Review of a minibinder against a bacterial four-helix bundle protein

The binder covered a mostly helical surface of its target, a bacterial four-helix bundle protein. That surface took in the target's N-terminus, a short loop with its flanking helix ends, and a long helical face bearing isoleucines and leucines among charged residues. All structures and binding effects described here were predicted by computation, and none was measured.

Target sequence: MPGQALEKRTKAFAVRVIRFVESLSLSRAMESVRVQLIRAATSIGANYREANRAESKKDFLHKVSIVGKEASETFYWLELMDALGLGDSAERMALIQECNESVAIFTRIGRTLKTRLSRSRSRLGLGRGRRKERSSDRGTQTQP

Starting binder, 73 residues: SARLDSLLSQVLALMRKYNVKVSDDEALSTVAFYAEVMSKSSAEDIVDSALYRLMLIQKFDNEDANDSDDDDQ

Modelled complex:
């Protein structure tokens, strides 16, 4: 069933983050970081499932942008934990790598669909080419 | 690479099965992307993810085409 691989993967990532954080003895000063990391990490999969239920391109793009934003925030919190040397270093680095892949995936999905929308608008004469009134170089190129 | 060729072949076959009408160049680009970012994943998961994205591209292209006089056809 198309789309299940990324739903399963983002859920597995969230579970892995929760287990990692629950294995730590964190100071009270770090409590807000723990809460924020778990919130952001679990939001990736939750918002991706909502994006998969979108009924319009605009709704999908909005929800996928939220997924990307939550992945980027999760990445920051994990980097903060890395800077503080918290937890098992191998697991921490694996989580950082997985999170970075999530950022790349969801950024690429949103970017590709935005590019196609911009190209479509250009064909309708609504284009916002850089210096050309009728073209958008953003929309017709191959993937980065 | 042989893996990329195999993945692309599987995706192209599924595109035909589900009548996904997206260019071969876009299919290759999409498969190459997921093969890279999901390099440790199974072929099945890479194919699932690439196919889903191609289906979304078609869904939203049809949405745009229905609203546009500049349809391909």
């Amino acid at each position: 069933m198309p789309g299940q691989a990324l739903e399963k993967r983002t859920k597995a990532f969230a579970v892995r983050v929760i287990r990692f954080v629950e294995s730590l003895s964190l100071s009270r000063a770090m409590e807000s970081v723990r809460v924020q990391l778990i919130r952001a990490a679990t939001s990736i999969g939750a918002n991706y499932r909502e994006a998969n239920r979108a009924e319009s391109k605009k709704d999908f793009l909005h929800k996928v942008s939220i997924v990307g934003k939550e992945a980027s925030e999760t990445f920051y919190w994990l980097e903060l934990m890395d800077a503080l040397g918290l937890g098992d270093s191998a697991e921490r680095m694996a989580l950082i790598q997985e999170c970075n892949e999530s950022v790349a995936i969801f950024t690429r999905i949103g970017r590709t669909l935005k590019t196609r929308l911009s190209r479509s608008r250009s064909r309708l004469g609504l284009g916002r080419g850089r210096r050309k009134e009728r073209s958008s170089d953003r929309g017709t190129q191959t993937q980065p | 690479s042989a893996r990329l060729d195999s993945l692309l072949s599987q995706v192209l076959a599924l595109m035909r099965k589900y009548n996904v009408k997206v260019s071969d160049d876009e299919a290759l680009s999409t498969v190459a992307f997921y093969a890279e970012v999901m390099s440790k994943s199974s072929a099945e998961d890479i194919v699932d993810s690439a196919l889903y994205r191609l289906m979304l591209i078609q869904k939203f292209d049809n949405e745009d085409a229905n609203d546009s006089d500049d349809d391909d056809q």

The starting binder met the target mainly through its third helix, with F33 and V37 contributing from the second. Each step applied one or more mutations to the best design so far, called the reference, and was judged against it.

Step 1. The Y52F form of the binder was predicted to grip the target more tightly. On the third helix, Y52 had rested against target P2, G3 and N52 and hydrogen-bonded to N52. Phenylalanine kept those neighbours in a shifted pose, suggesting that the ring mattered more than the hydroxyl in this setting. This design became the reference.

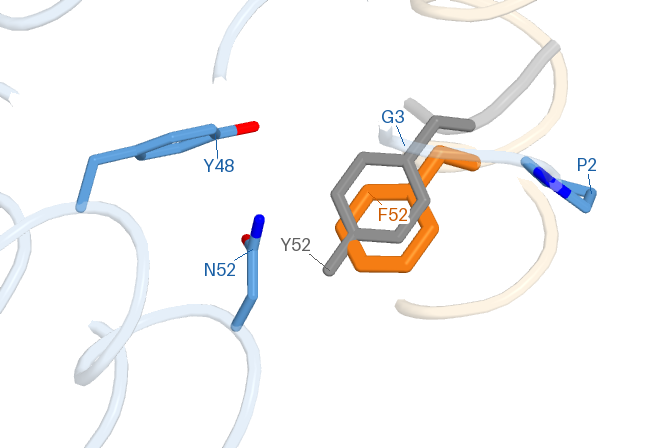
Y52F beside target P2, G3, Y48 and N52, with the old side chain in gray, the new one in orange and target residues in blue. Only one of the repeated predictions is pictured each time, with dashes for its possible hydrogen bonds; the discussion ignores those that don't recur across predictions.

Step 2. Where M55L and D61F were made, the binder's predicted affinity slipped. Both lay on the third helix, M55 against target P2 and D61 in a salt bridge with target R116. The variant could not be placed reliably, so the loss of that charge pair was only a possible cause. Neither mutation was kept.

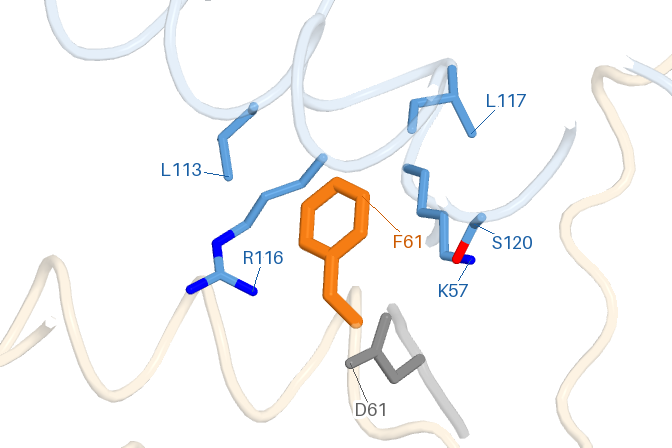
D61F with target K57, L113, R116, L117 and S120.

Step 3. Following F52L and D71Q, the complex was computed to be less stable. Binder F52 had covered target P2, G3 and N52, whereas D71, in the binder's tail, had no lasting partner. No dependable structure emerged, but removal of the aromatic ring seemed the likelier cause. The reference stood.

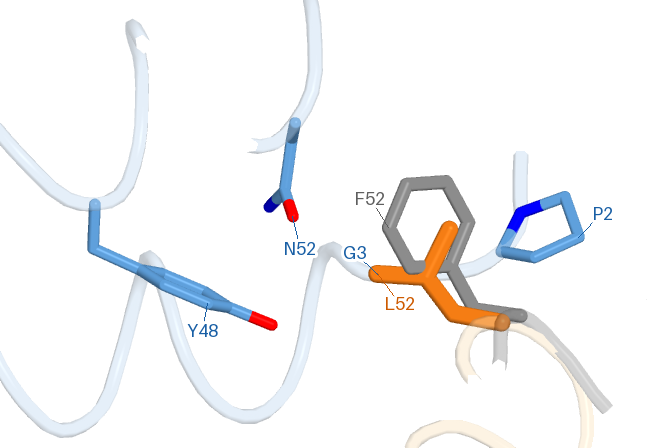
F52L with target P2, G3, Y48 and N52.

Step 4. The form carrying F33S and R53L was predicted to hold the target more tightly. Serine on the second helix stayed against target R108 but gave up I109. Leucine on the third helix kept target I109 and T112, losing arginine's contact with L113 and its hydrogen bond to the I109 backbone. A nonpolar side chain plausibly suited this greasy patch flanked by target arginines, although neither mutation was tested alone. Both were carried forward.

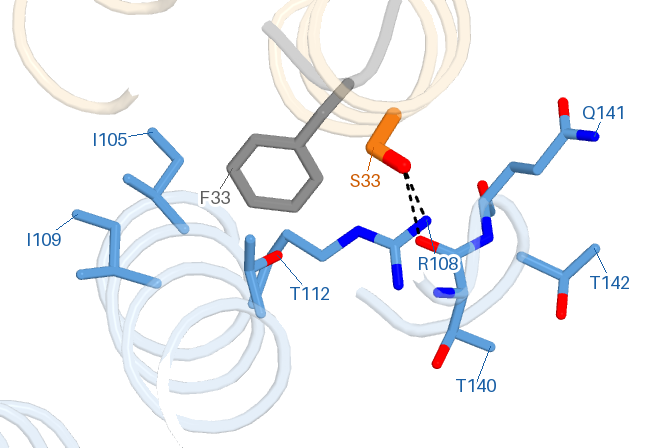
F33S with target I105, R108, I109 and T112.

Step 5. Where D64N and D71E were made, modelled affinity was essentially preserved. The salt bridge from binder D64, late in the third helix, to target K57 dwindled to a glancing contact, and tail position 71 still had no regular partner. The bridge therefore appeared to contribute little. The reference was unchanged.

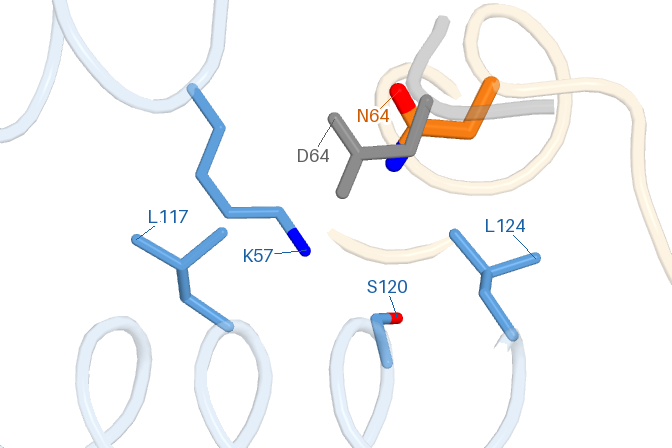
D64N with target K57, L117, S120 and L124.

Step 6. Following M55L, D61F and A65V, all on the third helix, the predicted complex was less stable. L55 still met target P2, and V65 lost a faint contact with target L124. F61 lay against target K57, L113, R116 and L117, where aspartate had only grazed K57 and S120. However, the pose moved, parting binder Y18 and D48 from target P2 and binder E26 from target R116. Those losses may have outweighed the new packing, and the mutations were dropped.

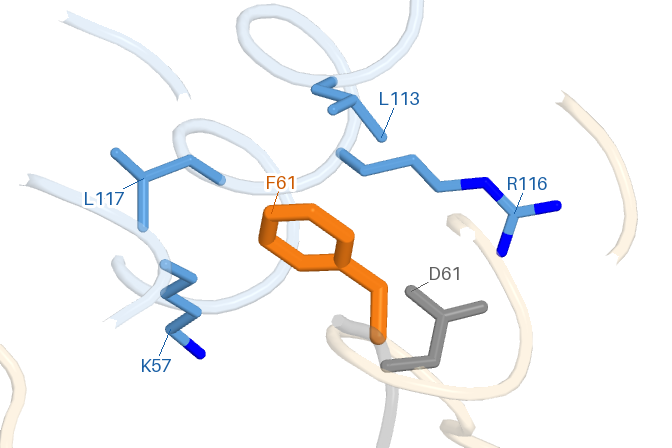
D61F with target K57, L113, R116 and L117, the old binder overlaid on the new pose.

Step 7. The form with S29D and L51Q was expected to grip the target less tightly. Position 29, on the second helix, had no steady partner before or after. On the third helix, L51 had leaned on target P2, a contact that glutamine did not keep and that binder Y18 also lost. Thinner nonpolar cover around the proline was a reasonable explanation. The reference was retained.

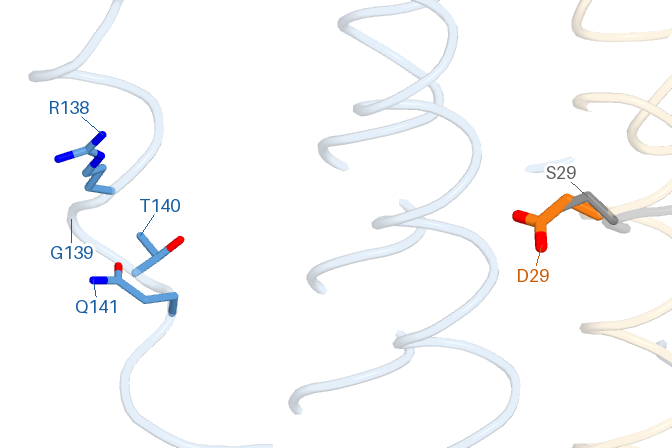
S29D with target R138, G139, T140 and Q141.

Step 8. Where F60E was made, predicted affinity fell sharply. The binder's ring, on the third helix, had nestled among target S56, K57, F60 and L113. Of these, glutamate kept only K57, while forming a salt bridge to target R116 in a shifted pose. A charge pair apparently could not repay the loss of hydrophobic packing, and the mutation was discarded.

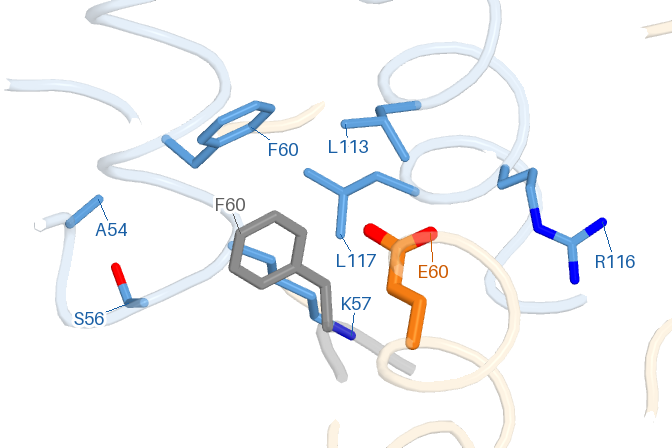
Binder mutation F60E with target S56, K57, F60, L113 and R116.

Step 9. Following E63D, the modelled complex was about equally stable. E63, on the third helix, had only brushed target E55 and S56, and the shorter aspartate brushed E55 alone. Keeping the charge at such a peripheral site probably changed little, even though binder E26 left target R116. The mutation was not adopted.

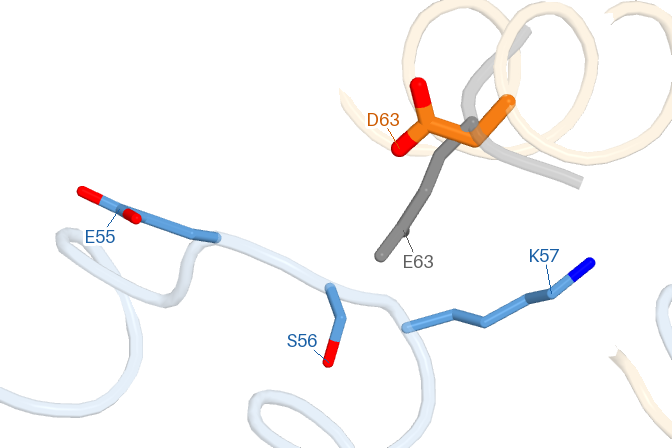
E63D with target E55, S56 and K57.

Step 10. The D45F form was predicted to hold the target less tightly. Early in the third helix, D45 had touched target A5, and phenylalanine reached L6 and R9 as well. As the pose shifted, binder D48 lost target P2 and its hydrogen bond to the G3 backbone, and binder V37 left target I105. The bulky ring may have unseated the binder from the target's N-terminus. D45 stayed.

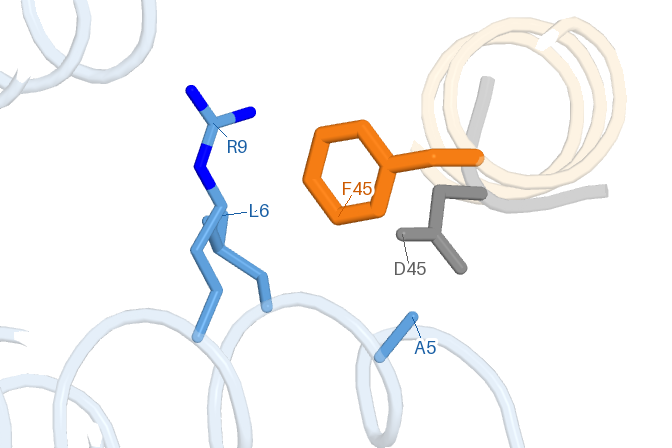
D45F with target A5, L6 and R9.

Step 11. Where D25W and L53I were made, computed affinity held about level. Position 25, on the second helix, engaged the target in neither form. I53 kept target I109 but lost T112, while binder Y34 gained contacts with target R108 and the I109 backbone. Position 53 seemed to tolerate either aliphatic shape. The reference remained in place.

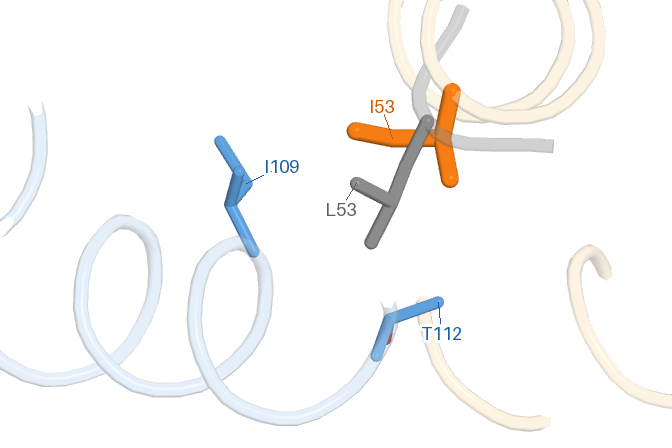
L53I with target I109 and T112.

Step 12. Following D25V and Y34L, both on the second helix, the complex was predicted to be more stable. Position 25 still had no lasting contact, and L34 only skimmed target R108 and I109, where tyrosine had pressed on I109. The pose shifted and binder E26 left target R116. The contacts did not explain the gain. Both mutations entered the reference.

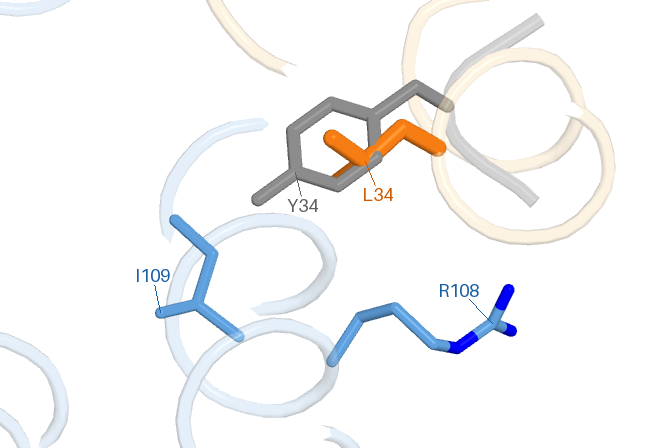
Y34L with target R108 and I109.

Step 13. The form bearing L53S and F60L was predicted to grip the target far less tightly. Binder L53 had covered target I109, T112 and L113, and binder F60 had met target S56, K57, F60 and L113. No trustworthy pose was found. Shrinking both side chains probably hollowed out the hydrophobic centre of the interface, though their effects could not be separated. Neither was kept.

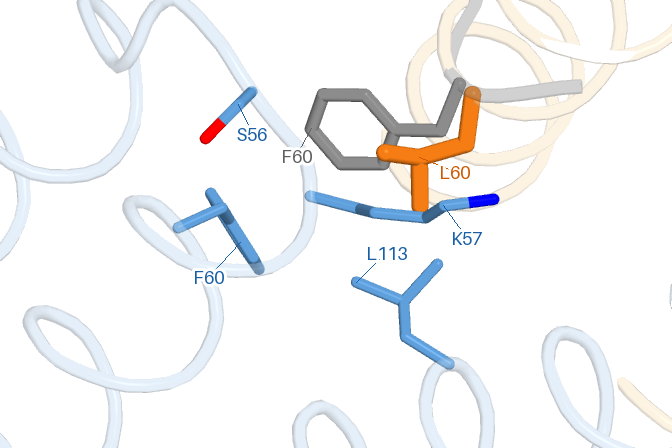
Binder mutation F60L with target S56, K57, F60 and L113, the variant overlaid on the earlier design's pose.

Step 14. Where S33F, F52Y and F60Y were made, predicted affinity climbed. The first two restored starting residues. F33 exchanged serine's hydrogen bonding with target R108 for broader packing across A104, I105 and R108. Y52 regained its hydrogen bond to target N52 and added target L6 and Y48, while Y60 kept target S56, K57 and F60 but lost L113. Wider aromatic coverage in the shifted pose may have helped, but no single mutation could be credited, particularly as step 1 had favored phenylalanine at 52. All three were carried forward.

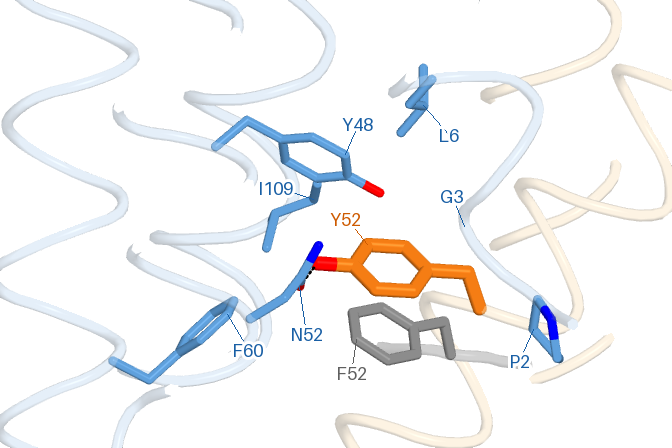
F52Y with target P2, G3, L6, Y48 and N52.

Step 15. Following L34F and S41A, the computed complex was more stable. F34 settled against target I105, which leucine had only grazed, while loop position 41 stayed in faint contact with target R9. Binder M38 moved from target I105 to R9, binder S39 hydrogen-bonded to target E101, and binder Y60 reached target L113. Either fuller cover of the isoleucine or an adjusted loop could have been responsible. This design became the reference.

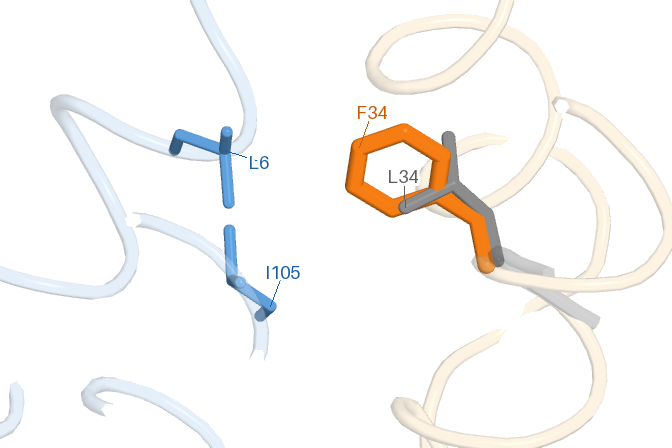
L34F with target L6 and I105.

Step 16. The form with A41D and D72F was predicted to grip the target about as tightly. D41 made a salt bridge from the binder's loop to target R9, while F72 gave up the tail's bridge to target R121. Binder M38 and S39 also lost their new contacts. Gains and losses may have cancelled, and the reference stood.

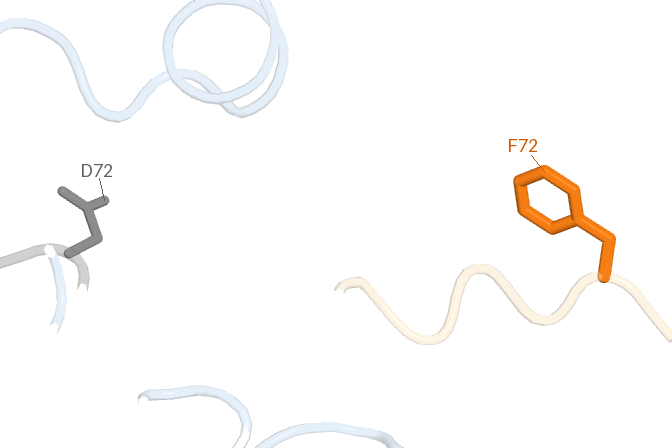
D72F, the old binder overlaid on the new pose, with no target residue near enough to draw.

Step 17. Where F33W and D72G were made, modelled affinity was roughly preserved. Tryptophan covered target A104, I105 and R108 as phenylalanine had, and glycine lost the salt bridge to target R121. The site appeared to accept a larger ring, and the tail's bridge again looked dispensable. Neither mutation was adopted.

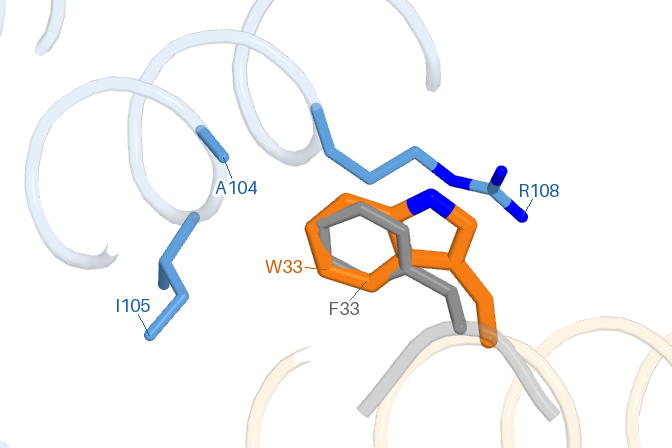
F33W with target A104, I105 and R108.

The best design overall came from step 15. It differed from the start by D25V, Y34F, S41A, R53L and F60Y, and was predicted to bind far better, with a confidently modelled interface.

Final binder: SARLDSLLSQVLALMRKYNVKVSDVEALSTVAFFAEVMSKASAEDIVDSALYLLMLIQKYDNEDANDSDDDDQ

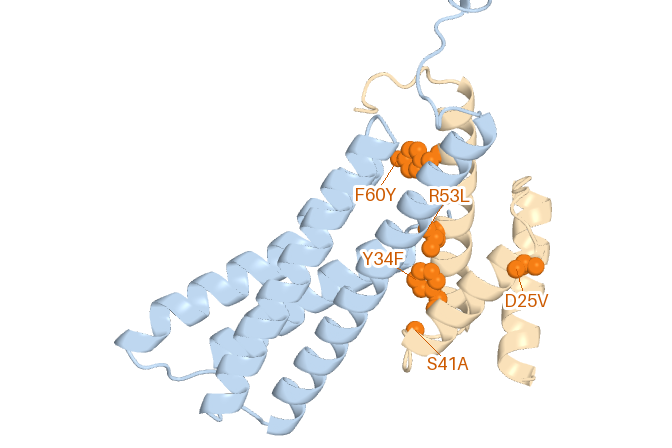
The whole final complex, with the target in pale blue, the binder in pale orange and side chains that differ from the start as orange spheres.

The predictions favored a binder whose third helix carried a hydrophobic centre. That meant phenylalanine or tyrosine at 60 against target K57, F60 and L113, either of those rings at 52 against target P2, G3 and N52, and leucine or isoleucine at 53 against target I109. In the best design, binder Y18, L51 and M55 surrounded target P2, and binder D48 hydrogen-bonded to the neighbouring target backbone, with aspartate preferred to phenylalanine at 45. On its second helix, F33, F34 and V37 covered target I105, although smaller residues at 33 and 34 had also appeared in improved designs.

The predictions went most strongly against glutamate at binder position 60 and against shrinking 53 and 60 together. They also disfavored variants containing leucine at 52, glutamine at 51 or phenylalanine at 61, each tested only alongside other mutations. Salt bridges from binder positions 64 and 72 seemed to matter little. Overall, the predictions favored keeping the central packing and the hold on the target's N-terminus over adding bulky rings at 45 or 61.